# Editing a minibinder against stage V sporulation protein AE

The target is stage V sporulation protein AE from Proteinivoraceae, or possibly one domain of it. Its site comprises an exposed strand, adjoining loops and flanking helices rich in glutamate and lysine.

Target sequence: MKKKVIIVTDGDEVAKKAIEIAVKEIGGRCISSSSGNPTLLTGEEIAQLIKKSKGEPVVVMVDDRGEAGQGNGEQVTEYLSKHREIEIIGALAVASNSPYVDGVHPEISILNNGQIVEEGAVDKNGVKIDSPLLYGDTVENLEKLGIKHIVGIGDIGKMGGKDDISKGVPITVKALKEILIRNNLHI

Starting binder, 63 residues: MVEEILKKAKEYFDPEEVDAYEINGKYFVYVDGDFEQVPPSALGYDAGMTLDDYLKELKKRFQ

Predicted starting complex, target first:
């Protein structure tokens, strides 16, 4: 039986702490050691940790900011997507203001007020934008790899205080729950 | 080294909820549903935070 995994396209220190809190709320597990900018662990190393997890979903953070050409976060995502013992059940596509990133078409996005937008995108503050494309680091590979249930979200753990750790990271929690719901998994 | 990390981690966390691993010369502790890489100083390779100090900080973070 394949281990269920969720990819998060953010790996900075705020995102790491926010995800650690959010996974407890949904009863999941996380690979905090996959965080970083850029991600320093290989797909093989992360897959070994995933297989050792005592529960699911297992959340894996990836980030490619600052790497020219080939990104390690994209390599990790590709490796895991092709792994026979791993099922990527969804991804949080995190919006960025970087002018060097390509976009992705989210199935839904979660606004910074918790509302869901169907087939729409947000900026880094979790505000709806007039585009079906969410722009962010490490997001373009998600569609190319055929990852289903791509959820757009603003800057994890931030969004002008709307997703703060002190509030229990409510936007991030909701985004993870939506992936579980779309996979018919209980919380 | 893994046995030492695990033995010490069981002093701070539920013994049934902790584990330790070595992968490619990197050491990890599994606590409270999370995999954390053990820093080199806690392994005795560098000056800095000891294994006890590291685990105390980790426990504070997951309380």
């Amino acid at each position: 039986m394949k281990k269920k995994v969720i990819i998060v396209t953010d790996g900075d220190e705020v995102a790491k702490k926010a995800i650690e809190i959010a996974v407890k709320e949904i009863g999941g597990r996380c690979i905090s050691s996959s965080s970083g900018n850029p991600t320093l662990l290989t797909g093989e190393e992360i897959a070994q940790l995933i297989k050792k997890s005592k529960g699911e979903p297992v959340v894996v953070m990836v980030d490619d900011r600052g790497e020219a050409g080939q990104g390690n976060g994209e390599q990790v995502t590709e490796y895991l997507s092709k792994h026979r013992e791993i099922e990527i059940i969804g991804a949080l596509a995190v919006a960025s203001n970087s002018p060097y990133v390509d976009g992705v078409h989210p199935e839904i996005s979660i606004l910074n007020n918790g509302q869901i937008v169907e087939e729409g995108a947000v900026d880094k503050n979790g505000v709806k934008i007039d585009s079906p494309l969410l722009y962010g680091d490490t997001v373009e590979n998600l569609e190319k790899l055929g990852i289903k249930h791509i959820v757009g979200i603003g800057d994890i753990g931030k969004m002008g205080g709307k997703d703060d750790i002190s509030k229990g990271v409510p936007i991030t929690v909701k985004a993870l729950k939506e992936i579980l719901i779309r996979n018919n998994l209980h919380i | 080294m893994v046995e030492e990390i695990l033995k010490k981690a069981k002093e701070y966390f539920d013994p049934e909820e902790v584990d330790a691993y070595e992968i490619n010369g990197k050491y990890f502790v599994y606590v409270d549903g999370d995999f954390e890489q053990v820093p080199p100083s806690a392994l005795g390779y560098d000056a800095g935070m000891t294994l006890d100090d590291y685990l105390k900080e980790l426990k504070k973070r997951f309380q």

All structures and outcomes here are computed predictions rather than measurements, and real binding may differ.

The binder's third strand pairs with the backbone of target Cys30, Ser32 and Ser33, while its first two strands face the target helix bearing Glu45, Leu49 and Lys52. Each trial edits the best design so far and is compared with it.

## The outer strands and their surroundings

Trial 1 puts tryptophan in place of Tyr21 and tyrosine in place of Ile23, and is predicted to weaken binding. Originally, Tyr21 rests on target Lys52, and Ile23 on target Glu45, Gln48 and Leu49. The edited binder cannot be placed reliably, so crowding by the larger rings is only a guess.

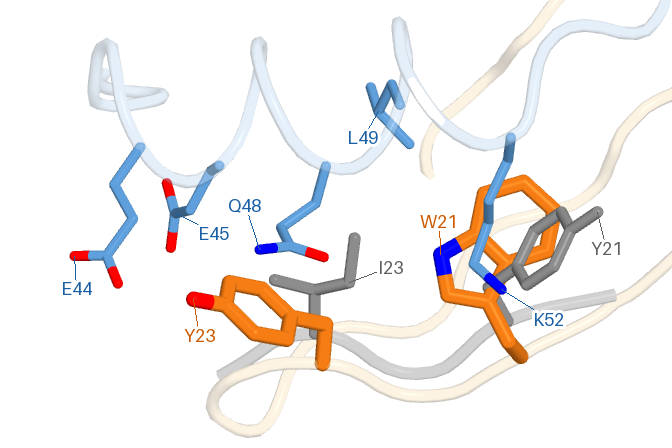
Tryptophan in place of Tyr21 and tyrosine in place of Ile23, with old side chains gray, new ones orange and target residues, including Leu49 and Lys52, blue. Throughout, dashed lines are the polar contacts of just the one model drawn; some don't hold up in repeat predictions, and the text doesn't count them.

Trial 2, leucine in place of Asp34, brings a predicted gain and is carried forward. This third-strand aspartate hydrogen bonds to target Ser32 but sits near the negative charge of target Glu20. Leucine lies against that glutamate instead, suggesting that relief from repulsion and new packing outweigh the lost hydrogen bonding.

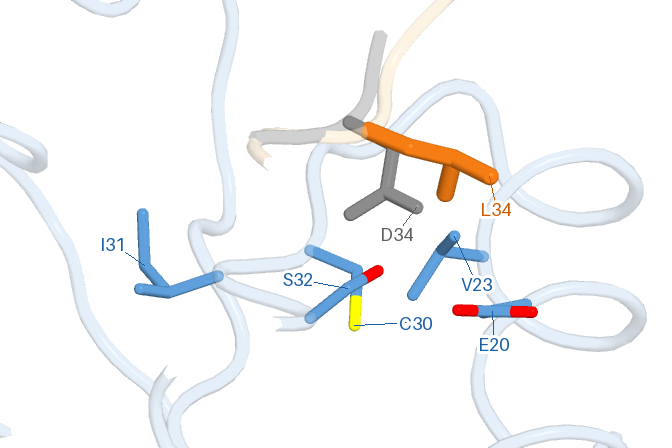
Leucine in place of Asp34, beside target Glu20, Cys30 and Ser32.

Trial 3 puts isoleucine in place of Tyr21 and tyrosine in place of Asp32, and predicted affinity is lower. Isoleucine still meets target Lys52. Loop residue Asp32 only grazes target Lys24 by now, and tyrosine finds no lasting partner. Losing either the ring or the charge could be responsible.

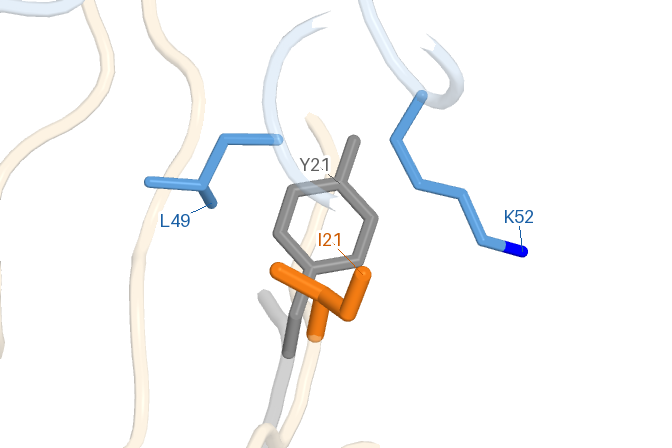
Isoleucine in place of Tyr21, beside target Leu49 and Lys52.

Trial 4, tyrosine in place of Leu34, is predicted to be harmless, but is not kept. Tyrosine retains the packing against target Glu20 and hydrogen bonds to its backbone, apparently without net benefit.

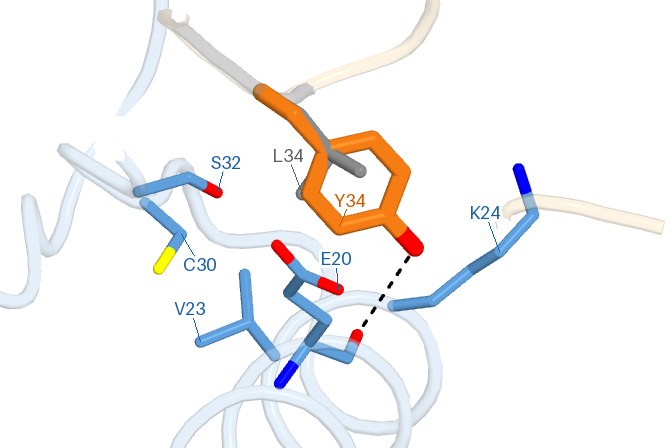
Tyrosine in place of Leu34, near target Glu20, Val23 and Lys24.

Trial 5, asparagine in place of Asp32 with methionine in place of Phe35, leaves predicted affinity about the same. Asparagine makes no persistent contact. Methionine preserves the strand pairing and trades target Ser53 for Leu49, so a ring seems dispensable here. Neither edit is retained.

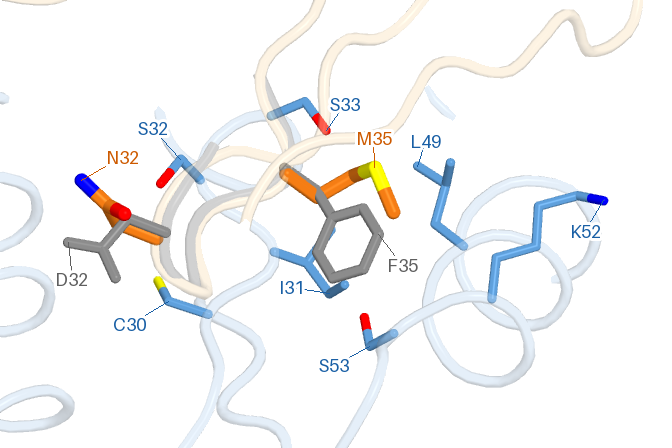
Asparagine in place of Asp32 and methionine in place of Phe35, with target Cys30, Ile31 and Leu49.

Trial 6 puts tyrosine in place of both Glu36 and the second helix's Arg61, with a neutral predicted effect, and is set aside. Glu36 forms a salt bridge with target Lys16 and Arg61 with target Glu20, but each also lies near a like charge. Both tyrosines hydrogen bond to Glu20, and the attractions and repulsions exchanged may roughly cancel.

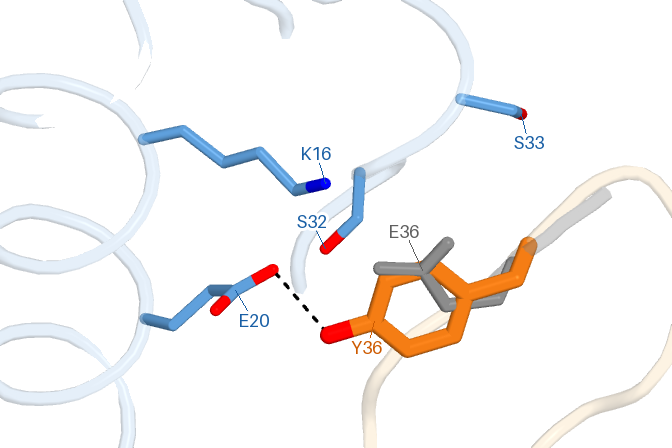
Tyrosine in place of Glu36, near target Lys16, Glu20 and Ser32.

## The middle strand

Trial 7, tyrosine in place of Lys26 with leucine in place of Phe28, gives a large predicted loss. Beforehand, Lys26 forms a salt bridge with target Glu45, and Phe28 covers target Ser33, Leu41 and Leu49. No dependable arrangement emerges afterwards, and either edit could be to blame.

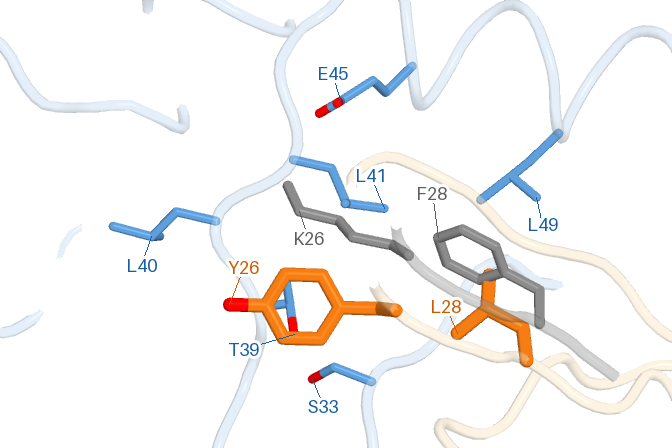
Tyrosine in place of Lys26 and leucine in place of Phe28, with target Leu41, Glu45 and Leu49.

Trial 8, serine in place of Phe28, is predicted to be very harmful. The binder's position again becomes uncertain. A small polar side chain presumably cannot cover the target's hydrophobic Leu41 and Leu49 as the ring does.

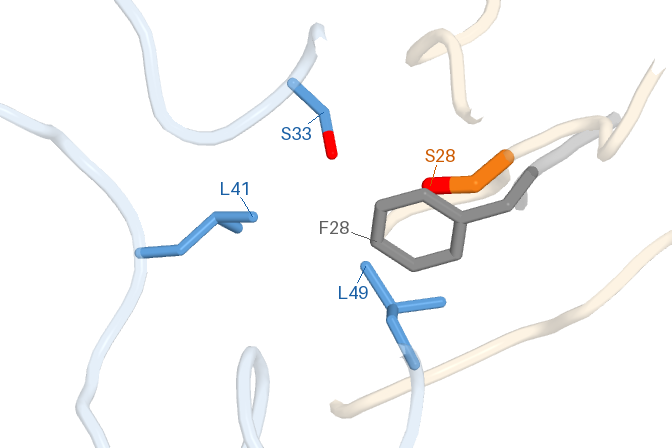
Serine in place of Phe28, with target Ser33, Leu41 and Leu49.

Trial 9 puts isoleucine in place of Phe28 and tryptophan in place of Tyr30, and the predicted effect is negative. Of the phenylalanine's partners, isoleucine reaches only target Leu49. Tryptophan touches target Arg29 without tyrosine's hydrogen bond, and binder Phe35 loses its hydrogen bonding to target Ser33. Any of these changes may contribute.

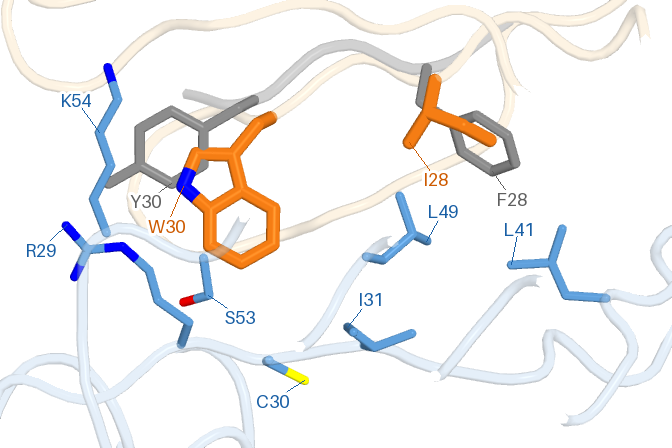
Isoleucine in place of Phe28 and tryptophan in place of Tyr30, with target Arg29, Leu41 and Leu49.

## The first strand and the target helix

Trial 10, leucine in place of Ile23, is predicted to weaken binding. Leucine stays against target Gln48 and Leu49 but loses Glu45. The two side chains are equal in size, so the position of the branch probably matters.

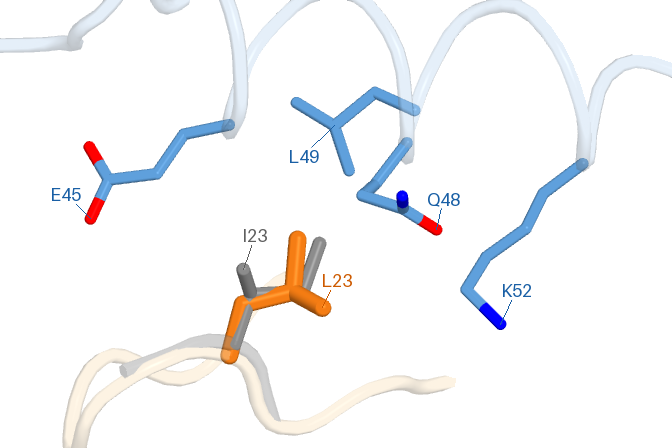
Leucine in place of Ile23, facing target Glu45, Gln48 and Leu49.

Trial 11 puts valine in place of Ala20 and phenylalanine in place of Ile23, and predicted affinity is far lower. Position 20 has no stable target contact either way, while position 23 shifts from target Glu45 to Lys52. The ring may fit poorly, though valine could also disturb the binder's fold.

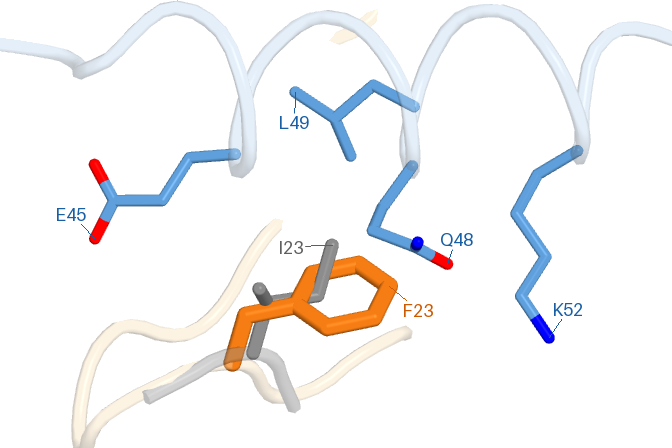
Phenylalanine in place of Ile23, facing target Glu45, Leu49 and Lys52.

## Across the sheet and its loops

Trial 12, methionine in place of Phe35 with tyrosine in place of Glu36, is predicted to be helpful, and both are carried forward. Methionine keeps the strand pairing and settles against target Ile31 and Leu49. Tyrosine gives up the salt bridge to target Lys16 but replaces repulsion from Glu20 with packing and a hydrogen bond. Binder Asp19 and Tyr30 also engage target Lys54. Each edit appears earlier in a neutral pair, so neither earns the credit alone.

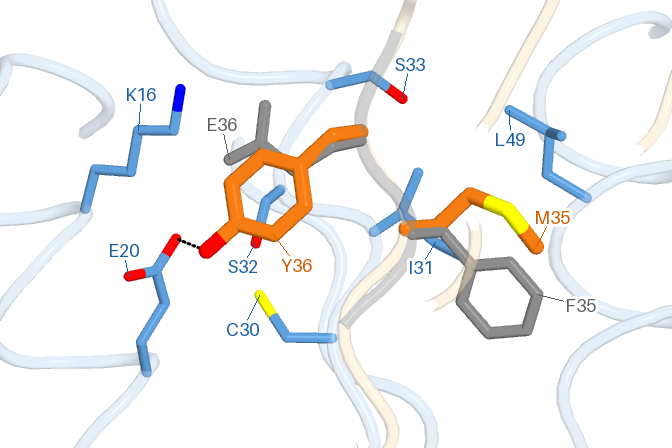
Methionine in place of Phe35 and tyrosine in place of Glu36, with target Glu20, Ile31 and Leu49.

Trial 13, phenylalanine in place of Tyr21 with arginine in place of Tyr30, produces a predicted loss. Phenylalanine still leans on target Lys52. Arginine drops the hydrogen bond to target Arg29, and binder Asp19 loses its salt bridge to target Lys54. Another positive charge plausibly suits this basic patch poorly.

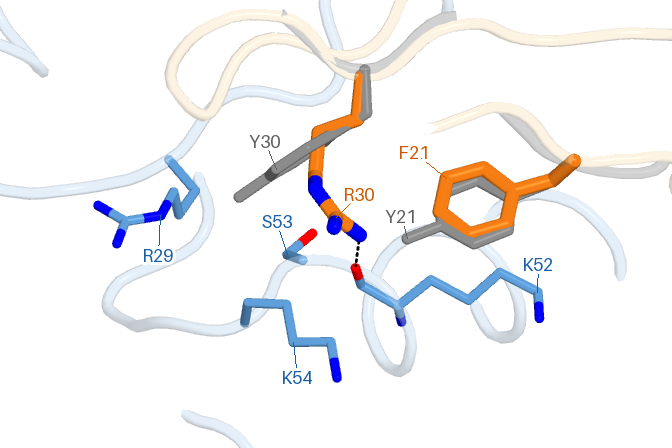
Phenylalanine in place of Tyr21 and arginine in place of Tyr30, with target Arg29, Lys52 and Lys54.

Trial 14 puts asparagine in place of Asp14 and glutamate in place of Tyr45, and is predicted to strengthen binding. Both edits are kept. These binder loop positions have no sustained contact with the target before or after, so the contacts leave the result unexplained.

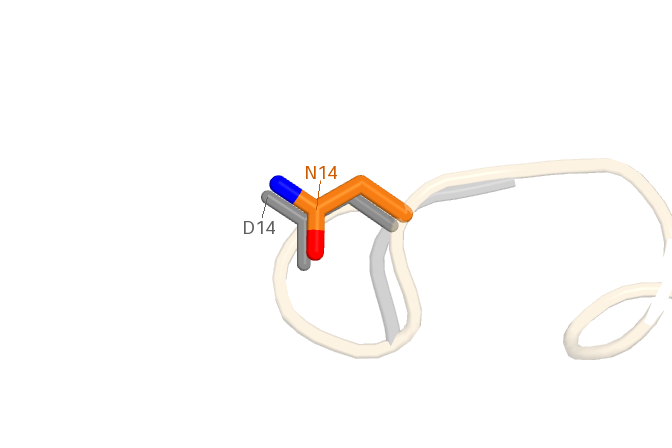
Asparagine in place of Asp14, with no target residue near enough to show.

Trial 15, phenylalanine in place of Tyr21 with histidine in place of Ile23, has a strongly negative predicted effect. Phenylalanine keeps target Lys52 and adds Leu49, while histidine leaves both and hydrogen bonds to target Glu44. Binder Asn24 also lets go of target Glu45. Losing isoleucine's hydrophobic fit is a likely cause, though it is not isolated.

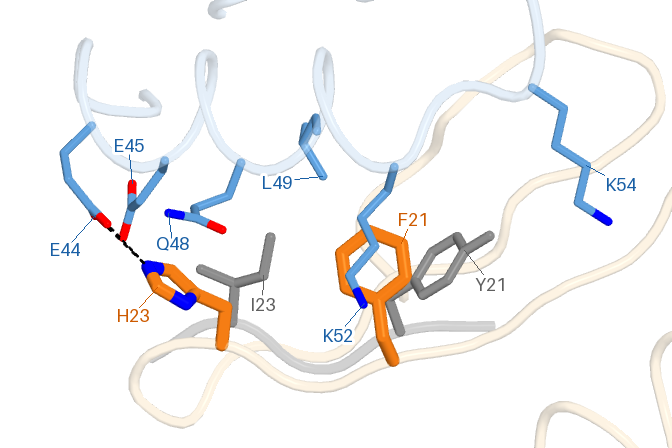
Phenylalanine in place of Tyr21 and histidine in place of Ile23, with target Glu44, Glu45, Leu49 and Lys52.

Trial 16, alanine in place of Leu34, is predicted to be harmful. Where leucine presses against target Glu20, alanine merely brushes Glu20, Cys30 and Ser32. Since tyrosine is tolerated here, the position seems to reward bulk as well as the absence of negative charge.

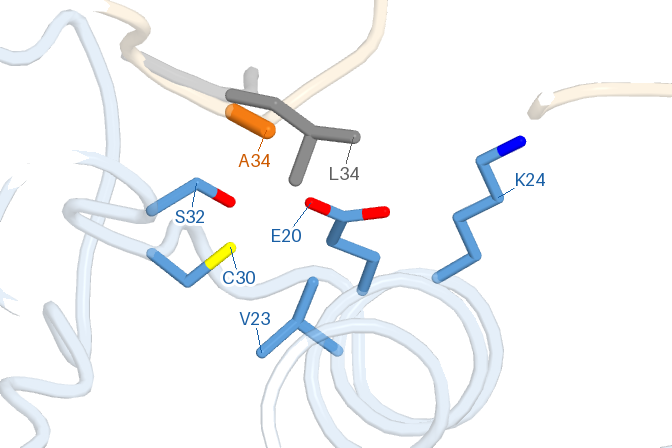
Alanine in place of Leu34, near target Glu20, Cys30 and Ser32.

Trial 17 puts asparagine in place of Leu34 and glutamate in place of Tyr36, and predicted affinity is lower. Asparagine hardly reaches the target. Glutamate regains the salt bridge to target Lys16 along with the repulsion from Glu20. Both positions give up their packing against Glu20, which may explain the result.

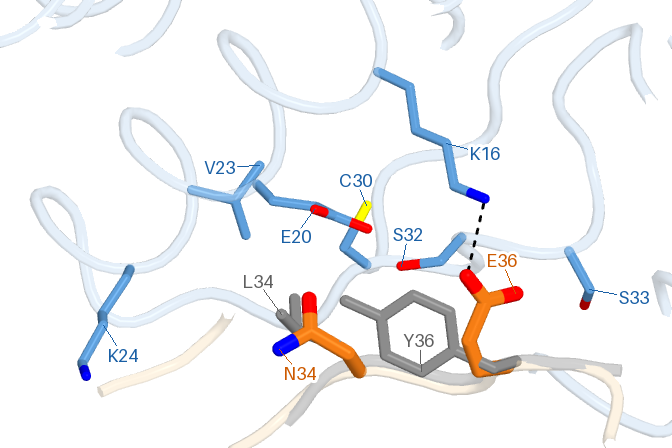
Asparagine in place of Leu34 and glutamate in place of Tyr36, with target Lys16, Glu20 and Ser32.

## The whole interface

The best design overall comes from trial 14 and carries Asn14, Leu34, Met35, Tyr36 and Glu45. It represents a large predicted gain over the start, and its interface is modelled with confidence.

Final binder: MVEEILKKAKEYFNPEEVDAYEINGKYFVYVDGLMYQVPPSALGEDAGMTLDDYLKELKKRFQ

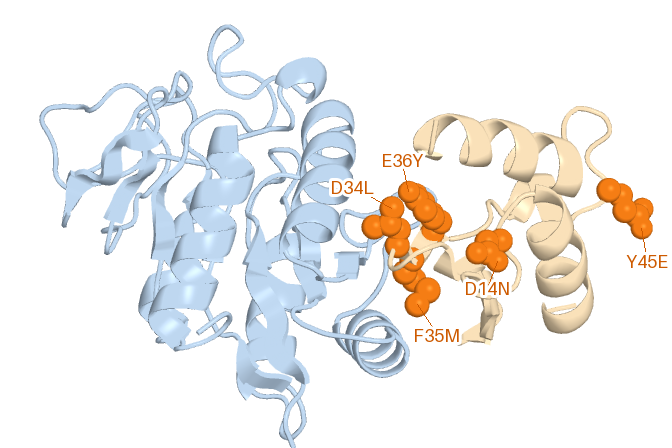
The final complex, with the target pale blue, the binder pale orange and side chains that differ from the start as orange spheres.

The predictions favor a binder strand paired with target Cys30, Ser32 and Ser33, beside well-fitted hydrophobic side chains. The clearest preferences are binder Phe28 over target Leu41 and Leu49, binder Ile23 against the helix bearing Leu49, and a sizeable uncharged residue, leucine or tyrosine, at position 34 against target Glu20. Binder Met35 and Tyr36 are favored together. Binder Tyr21, Lys26 and Tyr30 look worth keeping, although that evidence comes only from paired edits.

The predictions disfavor smaller side chains at binder position 28, reshaping position 23, and alanine or aspartate at position 34. More tentatively, they argue against acidic groups beside target Glu20 and added positive charge near target Arg29 and Lys54.